# Mutating a minibinder against a zebra mussel cystatin domain-containing protein

The target is a cystatin domain-containing protein from Dreissena polymorpha.

Target sequence: MAAISCKILALTALVTMVQASSLSSFTLGGKEPMDSNDLEVDEIANFAANDIGSEYSVESVLKAQKQLVNGINYFLTIRISKSESIQARTCDVLVFNPPGTESYSLTSFSCY

Starting binder: VIEYEDYMEDILEAAREFFQENFGPESANSELYARIMKTVARMAEYRYKRGENTPEGLEQAKRQVRLMIRRQARKAA

The two are predicted to dock like this:
Amino acid sequence: MAAISCKILALTALVTMVQASSLSSFTLGGKEPMDSNDLEVDEIANFAANDIGSEYSVESVLKAQKQLVNGINYFLTIRISKSESIQARTCDVLVFNPPGTESYSLTSFSCY
Amino acid sequence: VIEYEDYMEDILEAAREFFQENFGPESANSELYARIMKTVARMAEYRYKRGENTPEGLEQAKRQVRLMIRRQARKAA
Repeated sequence: MAAISCKILALTALVTMVQASSLSSFTLGGKEPMDSNDLEVDEIANFAANDIGSEYSVESVLKAQKQLVNGINYFLTIRISKSESIQARTCDVLVFNPPGTESYSLTSFSCY
Repeated sequence: VIEYEDYMEDILEAAREFFQENFGPESANSELYARIMKTVARMAEYRYKRGENTPEGLEQAKRQVRLMIRRQARKAA
């Protein structure tokens, strides 16, 4: 009996991680912390800020995590500002790096 | 608009100057310097492809690069 069908455990098919990638009980790759001062994190943060608006620059990175999927998801909390303003905004951003590429895609962002 | 080679050269020269201001001239050929300059080049190319190769876009790119280098200098302290 390969399937533990829709039990609480659940959704944990006995099948390999390949089939588990989208289920909530399968946080594949899990979110792993990154050093918010890492140069890689700075690059991703600057990409996200520029994609939100070309006038934005990154003032700081408050939190950074990565998650191995088919590619890499980056979850950053950044403070960004416009050059004409002293007011900074805090944004949560999700950036995706497709596998085998050096490109980024801003999947979503939320500023508060 | 600014041609790619002039745009890239200007940003990279500015980044070198920003690096020296924050890390000192002795560190200009360090491994950290090489990594930062590669990152700056990638950022500049992305902005160029978005059509930000104007005088205003160049100045904004330099501002972003300066802030990044300052953050890295604080970390490396």

Every structure and every effect on binding described here is a computed prediction, not a measurement.

## 1. Glu52 to Asp, Gln72 to Arg

Can you tell whether mutating the binder's Glu52 to Asp and Gln72 to Arg damages the interface? No, predicted binding holds about level. The starting design remains the parent, the best so far, on which each step is made.

The shorter Asp52, in a loop, loses a hydrogen bond to target Asn50. On helix 3, Arg72 bonds to more of the target's backbone and replaces glutamine's hydrogen bond to target Asp42 with a salt bridge. Loss and gain may cancel.

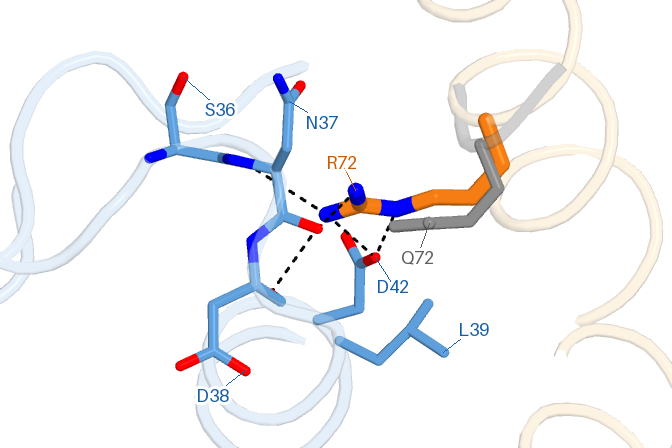
Gln72 to Arg, old side chain gray and new orange, with target Ser36, Asn37, Asp38, Leu39 and Asp42 in blue. These views use one predicted model apiece and draw its polar contacts as dashes; the discussion ignores those that don't recur across predictions.

## 2. Gln64 to Trp

So if we mutate Gln64 to Trp, does binding go down? Yes, it is predicted to drop sharply, and the parent stays.

Gln64, on helix 3, hydrogen-bonds to the side chain and backbone of target Asn46. With tryptophan, no reliable complex emerges, perhaps because the bulky ring cannot fit this polar site.

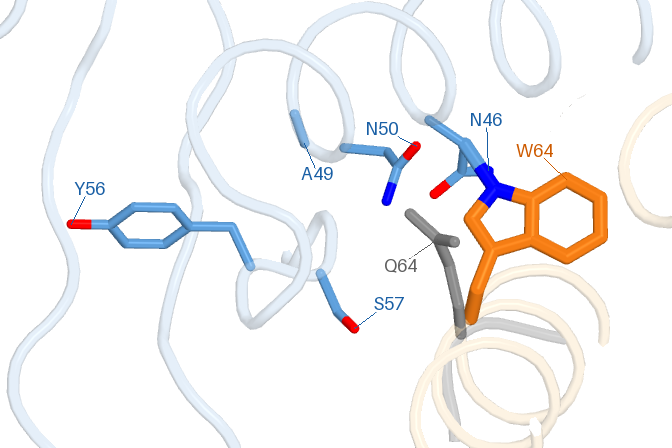
Gln64 to Trp, near target Asn46, Asn50 and Tyr56.

## 3. Arg35 to Phe, Thr39 to Tyr, Arg42 to Lys, Tyr46 to Phe

Do Arg35 to Phe, Thr39 to Tyr, Arg42 to Lys and Tyr46 to Phe undermine what the parent does well? Yes, severely in the prediction, so all are discarded.

In the parent, these helix 2 residues rest against target Leu39 and Phe47 and make polar contacts with target Asp38, Glu43, Asp51 and Glu102. Removing partners for those acids could explain the fall, but the variant's placement is uncertain and no single mutation can be blamed.

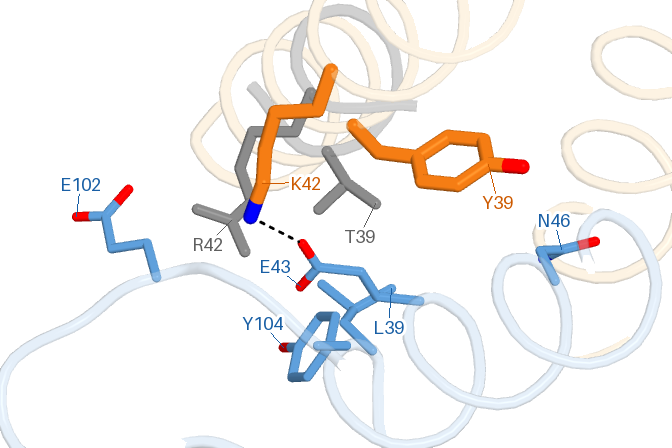
Arg42 to Lys and Thr39 to Tyr, near target Leu39, Glu43 and Glu102.

## 4. Arg71 to Asn

Would you say Arg71 to Asn harms the interface? Yes, binding is expected to suffer, so arginine stays.

From helix 3, Arg71 forms a salt bridge with target Asp42 and a hydrogen bond to the backbone of target Val58. Asparagine only grazes target Glu59, apparently lacking the reach and charge for the job.

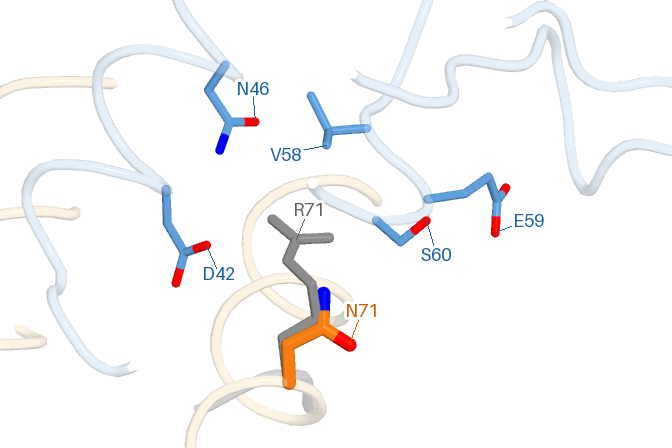
Arg71 to Asn, with target Asp42, Val58 and Glu59.

## 5. Gln64 to Lys

If we introduce Gln64 to Lys, does binding fall? Yes, modelled binding falls steeply, and we keep the parent.

As with tryptophan, the binder finds no convincing position. Glutamine's amide can both donate and accept hydrogen bonds, whereas lysine only donates and brings a charge. Together these steps suggest that target Asn46 prefers a compact, neutral partner.

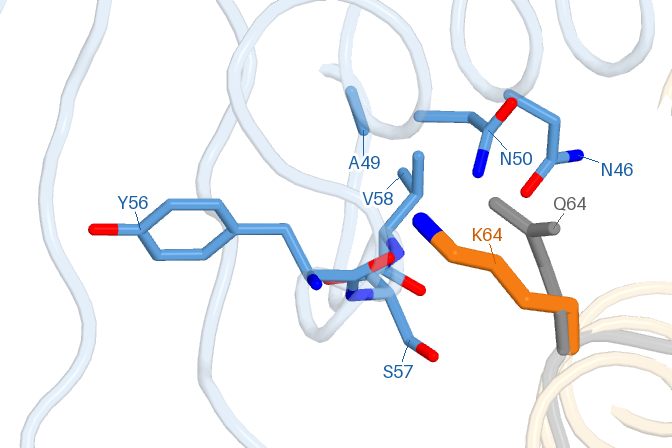
Gln64 to Lys, laid onto the parent's pose beside target Asn46, Tyr56 and Ser57.

## 6. Lys75 to Ala

Does Lys75 to Ala undercut the parent? No, it improves predicted binding greatly, and this variant becomes the parent.

Near the end of helix 3, alanine still touches target Asn37 but gives up lysine's hydrogen bond to that residue's backbone. Binder Arg63 gains a bond to the backbone of target Ser81, while binder Arg50, Glu52 and Gln60 lose hydrogen bonds. The contacts hardly explain the gain, though alanine's preference for helices may contribute.

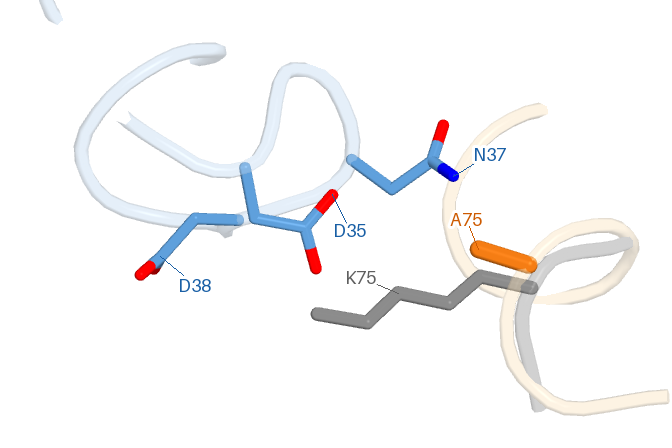
Lys75 to Ala, beside target Asp35, Asn37 and Asp38.

## 7. Met68 to Tyr, Gln72 to His

Can you tell whether Met68 to Tyr with Gln72 to His damages the interface? Yes, computed binding suffers badly, and neither is kept.

In the parent, Met68 and Gln72 sit a turn apart on helix 3, both meeting target Leu39 and Asp42. Rigid rings may fit poorly where flexible chains lie, although the variant yields no dependable structure to check.

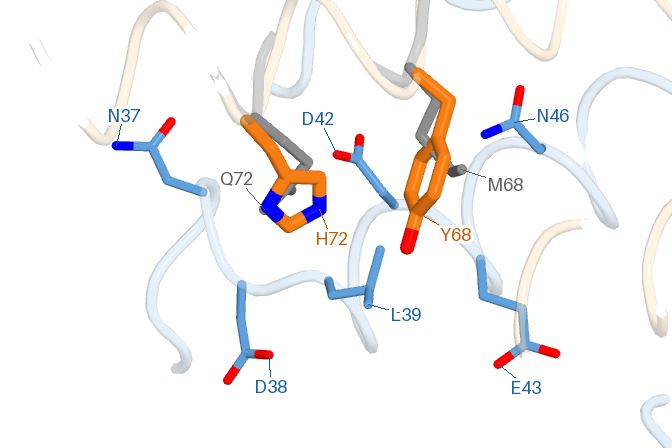
Gln72 to His and Met68 to Tyr, laid onto the parent's pose near target Asn37, Leu39 and Asp42.

## 8. Arg50 to Gln, Arg66 to Asn, Gln72 to Met, Ala75 to Phe

Suppose we combine Arg50 to Gln, Arg66 to Asn, Gln72 to Met and Ala75 to Phe: does binding go down? Yes, the predicted drop is large, so the parent stands.

Glutamine cannot reproduce Arg50's salt bridge to target Asp51, nor methionine Gln72's hydrogen bonds. Phenylalanine adds bulk where alanine meets target Asn37, while Arg66 has no lasting contact to lose. The binding mode is unresolved, and these effects cannot be separated here.

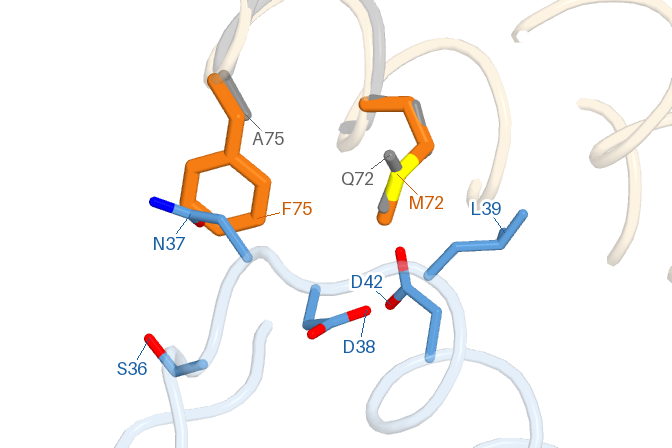
Gln72 to Met and Ala75 to Phe, laid onto the parent's pose by target Asn37, Leu39 and Asp42.

## 9. Gln72 to Met

Does Gln72 to Met alone undermine the parent? Yes, it is predicted to bind far less well and is set aside.

Methionine lies against target Leu39 and Asp42, but the hydrogen bonds to Asp42 and the target's Asn37 backbone vanish. Since arginine is tolerated in step 1, this position seems to need a flexible hydrogen-bond donor.

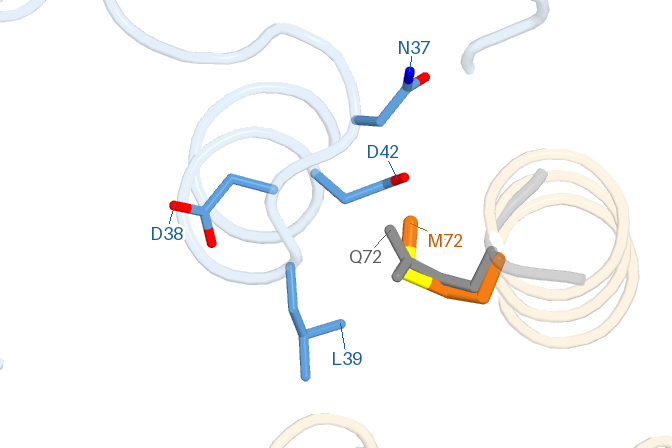
Gln72 to Met, with target Asn37, Asp38, Leu39 and Asp42.

## 10. Arg66 to Lys

Would you expect Arg66 to Lys to hurt the interface? Yes, modelled binding weakens, so Arg66 remains.

Neither side chain at this helix 3 position touches the target consistently, and both are positive. The contacts do not explain this result.

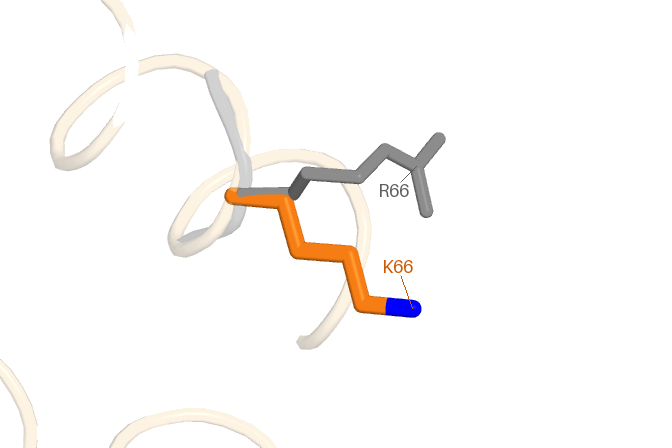
Arg66 to Lys, with the parent laid onto the new pose and no target residue close enough to draw.

## 11. Ile36 to Val, Tyr46 to Ile, Arg63 to Tyr, Arg71 to Trp

If we introduce Ile36 to Val, Tyr46 to Ile, Arg63 to Tyr and Arg71 to Trp, does binding decline? Yes, steeply in the prediction, and none carries forward.

The parent's Ile36 touches target Leu39, its Tyr46 bonds to target Asp51, and these arginines engage target Ser57, Ser81 and Asp42. The variant has no trustworthy placement. Losing Arg71 plausibly contributes, given step 4.

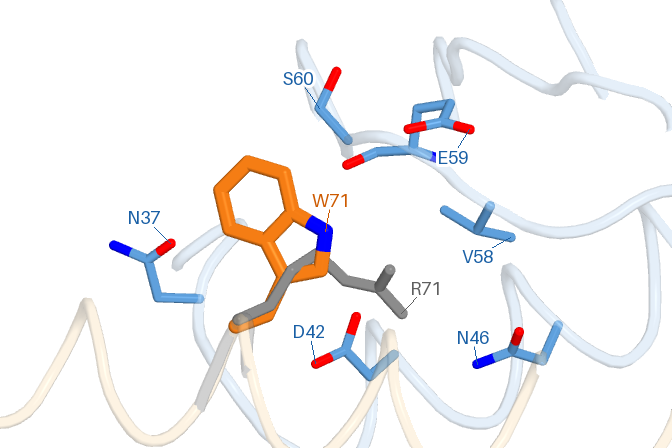
Arg71 to Trp, laid onto the parent's pose near target Asp42, Val58 and Glu59.

## 12. Arg42 to Lys, Arg63 to Lys

Do Arg42 to Lys and Arg63 to Lys erode the parent's strengths? Yes, predicted binding is weaker, and both arginines stay.

Lys42 keeps the salt bridge to target Glu43 but loses target Glu102. On helix 3, Lys63 loses the hydrogen bonds to target Ser57 and Ser81. Charge is unchanged, so arginine's broad tip, able to bond in several directions, probably matters at one or both sites.

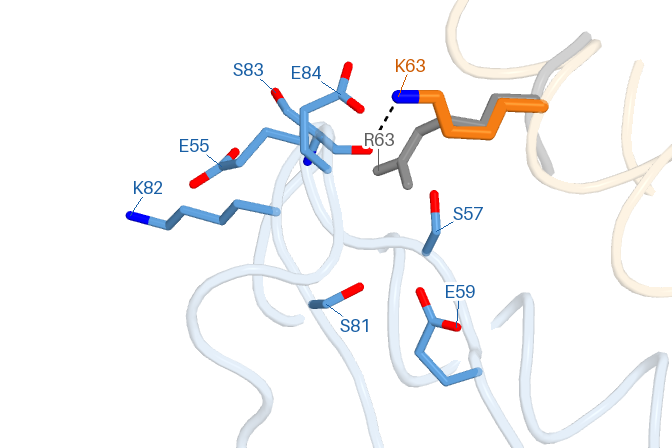
Arg63 to Lys, among target Ser57, Glu59, Ser81 and Ser83.

## 13. Arg42 to His, Arg50 to Asn, Gln60 to Glu, Arg63 to Thr

Can you judge whether Arg42 to His, Arg50 to Asn, Gln60 to Glu and Arg63 to Thr damage the interface? Yes, binding is expected to suffer heavily, so the parent is unchanged.

Arginines serving target Glu43, Asp51 and Ser57 give way to shorter residues, and an acid appears where Gln60 meets target Glu55. No clear complex forms, possibly because a more negative binder suits this acidic surface poorly.

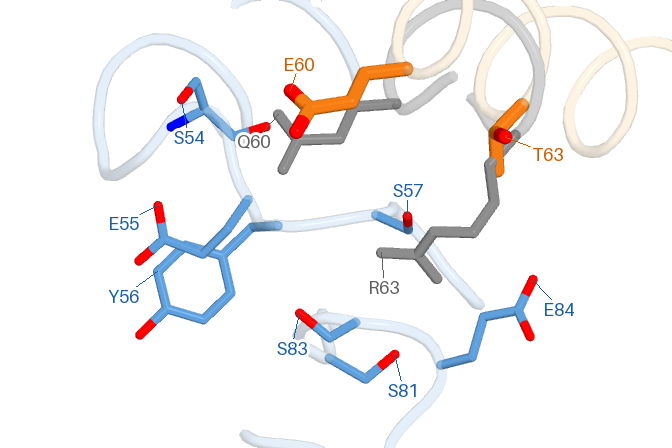
Arg63 to Thr and Gln60 to Glu, near target Glu55, Ser57 and Ser81.

## 14. Leu67 to Arg, Gln72 to Trp

So with Leu67 to Arg and Gln72 to Trp, does binding go down? Yes, computed binding plunges, and both are dropped.

The parent's Leu67, on helix 3, only skims the target strand from Ser57 to Glu59, whereas Gln72 bonds to target Asn37 and Asp42. The variant cannot be placed reliably. Step 9 makes the loss of glutamine a suspect, without clearing Arg67.

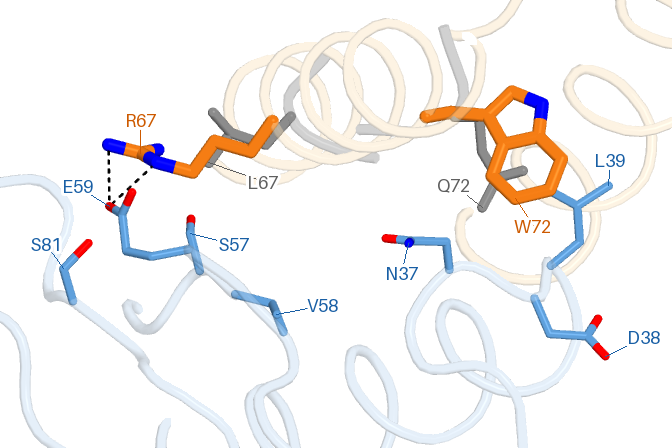
Gln72 to Trp and Leu67 to Arg, with target Asn37, Leu39, Ser57 and Glu59.

## 15. Thr39 to Val, Gln60 to Asn

Do Thr39 to Val and Gln60 to Asn undermine what the parent does well? No, they are predicted to build on it, and both carry forward.

On helix 2, valine keeps threonine's contacts with target Leu39 and Glu43, and a methyl replacing a hydroxyl may suit the leucine. On helix 3, Asn60 only brushes target Glu55, while nearby binder Arg63 settles against target Ser57. Either mutation could be responsible.

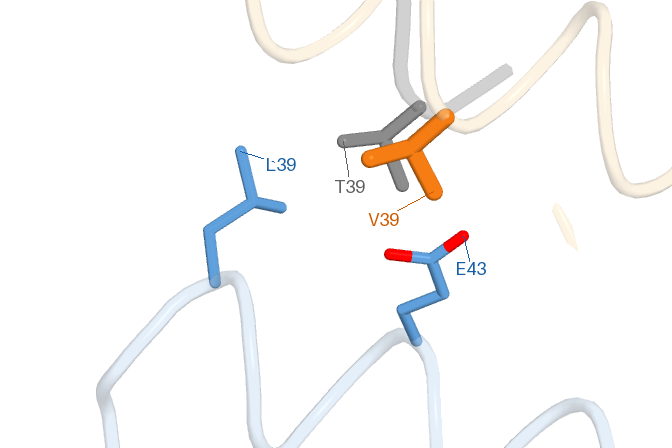
Thr39 to Val, against target Leu39 and Glu43.

## 16. Tyr46 to Phe, Asn60 to Gly

Would you say Tyr46 to Phe with Asn60 to Gly harms the interface? Yes, modelled binding suffers greatly, and neither is retained.

Lacking the hydroxyl, Phe46 loses the hydrogen bond to target Asp51 and trades target Phe47 for Tyr104. Gly60 scarcely reaches target Ser57, and glycine may also loosen helix 3, so the hydroxyl need not be the whole story.

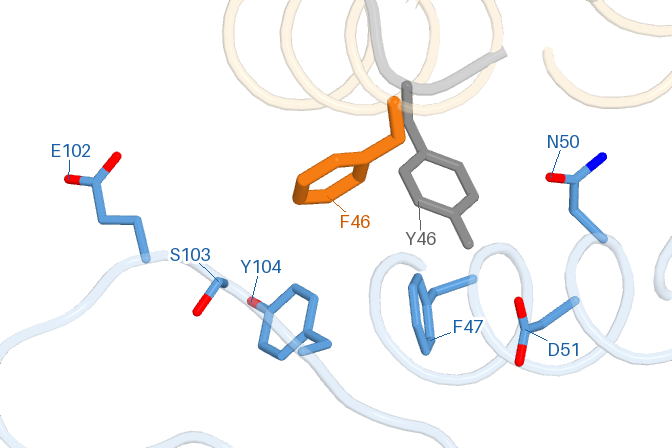
Tyr46 to Phe, with target Phe47, Asp51 and Tyr104.

## 17. Arg50 to Lys, Glu56 to Lys

If we introduce Arg50 to Lys and Glu56 to Lys, does binding fall? No, it is predicted to rise, giving a new parent.

Lys50, on helix 2, preserves the salt bridge to target Asp51 and the bond to the backbone of target Asn50, and now also bonds to that asparagine's side chain. On helix 3, Glu56 has no steady contact, whereas Lys56 lightly touches target Glu55. The charge reversal may help, but it is not tested alone.

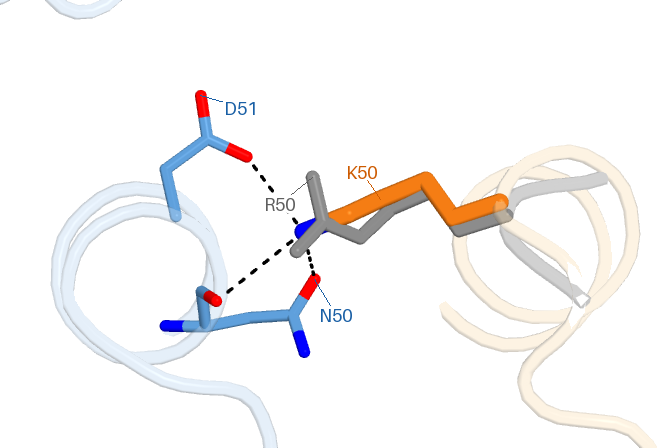
Arg50 to Lys, beside target Asn50 and Asp51.

## 18. Val1 to Met, Gln20 to Val, Leu32 to Arg, Glu52 to Gln

Do Val1 to Met, Gln20 to Val, Leu32 to Arg and Glu52 to Gln undercut the parent? No, predicted binding improves, and all are kept.

Binder positions 1, 20 and 32, at the N-terminus and on helices 1 and 2, make no lasting target contact before or after. Gln52 meets target Asn50 and Ser54 as glutamate does, while binder Lys50 loses its hydrogen bonds to target Asn50. The contacts leave the gain unexplained, though a more positive binder may suit this acidic site.

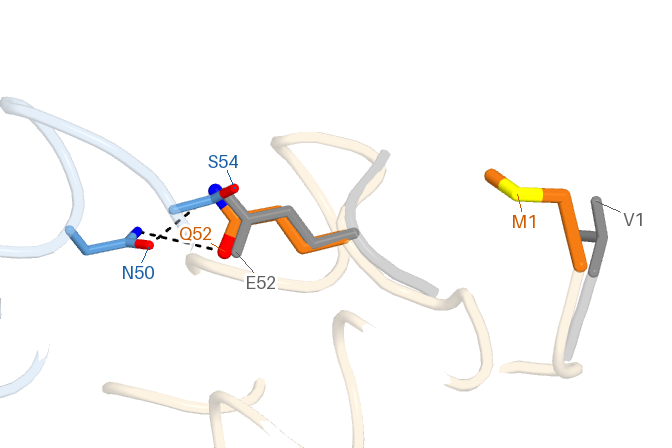
Glu52 to Gln and Val1 to Met, with target Asn50 and Ser54.

## The resulting design

The design from step 18 is the best overall, with a confidently modelled interface and far better predicted binding than the start.

Final binder: MIEYEDYMEDILEAAREFFVENFGPESANSERYARIMKVVARMAEYRYKKGQNTPKGLENAKRQVRLMIRRQARAAA

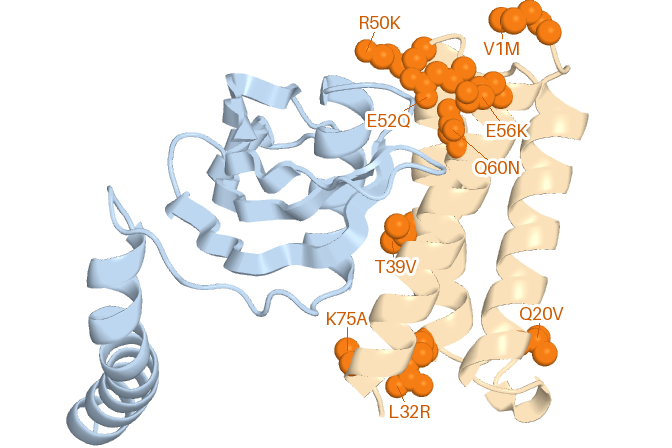
The whole final complex, target pale blue and binder pale orange, with side chains that differ from the start as orange spheres.

## What does this target want from a binder?

The predictions favor long, positive side chains facing the target's acids: binder Arg42 at Glu43, Lys50 at Asp51, Arg63 at Glu59 and the nearby serines, and Arg71 at Asp42. They also favor glutamine at binder position 64 against target Asn46, a flexible hydrogen-bond donor at 72, and tyrosine at 46 against target Phe47 and Asp51.

Modest nonpolar residues complete the modelled interface, with binder Ile36 and Val39 on target Leu39, and binder Ala75 on target Asn37. That alanine is the only improvement traced to a single mutation.

The predictions disfavor tryptophan or lysine at binder position 64, asparagine at 71 and methionine at 72. Every variant that adds an aromatic ring to the interface fares far worse, though mostly alongside other mutations. Even swapping arginine for lysine calls for care: it is part of a predicted gain at 50, but lowers predicted binding at 66, and at 42 and 63 together.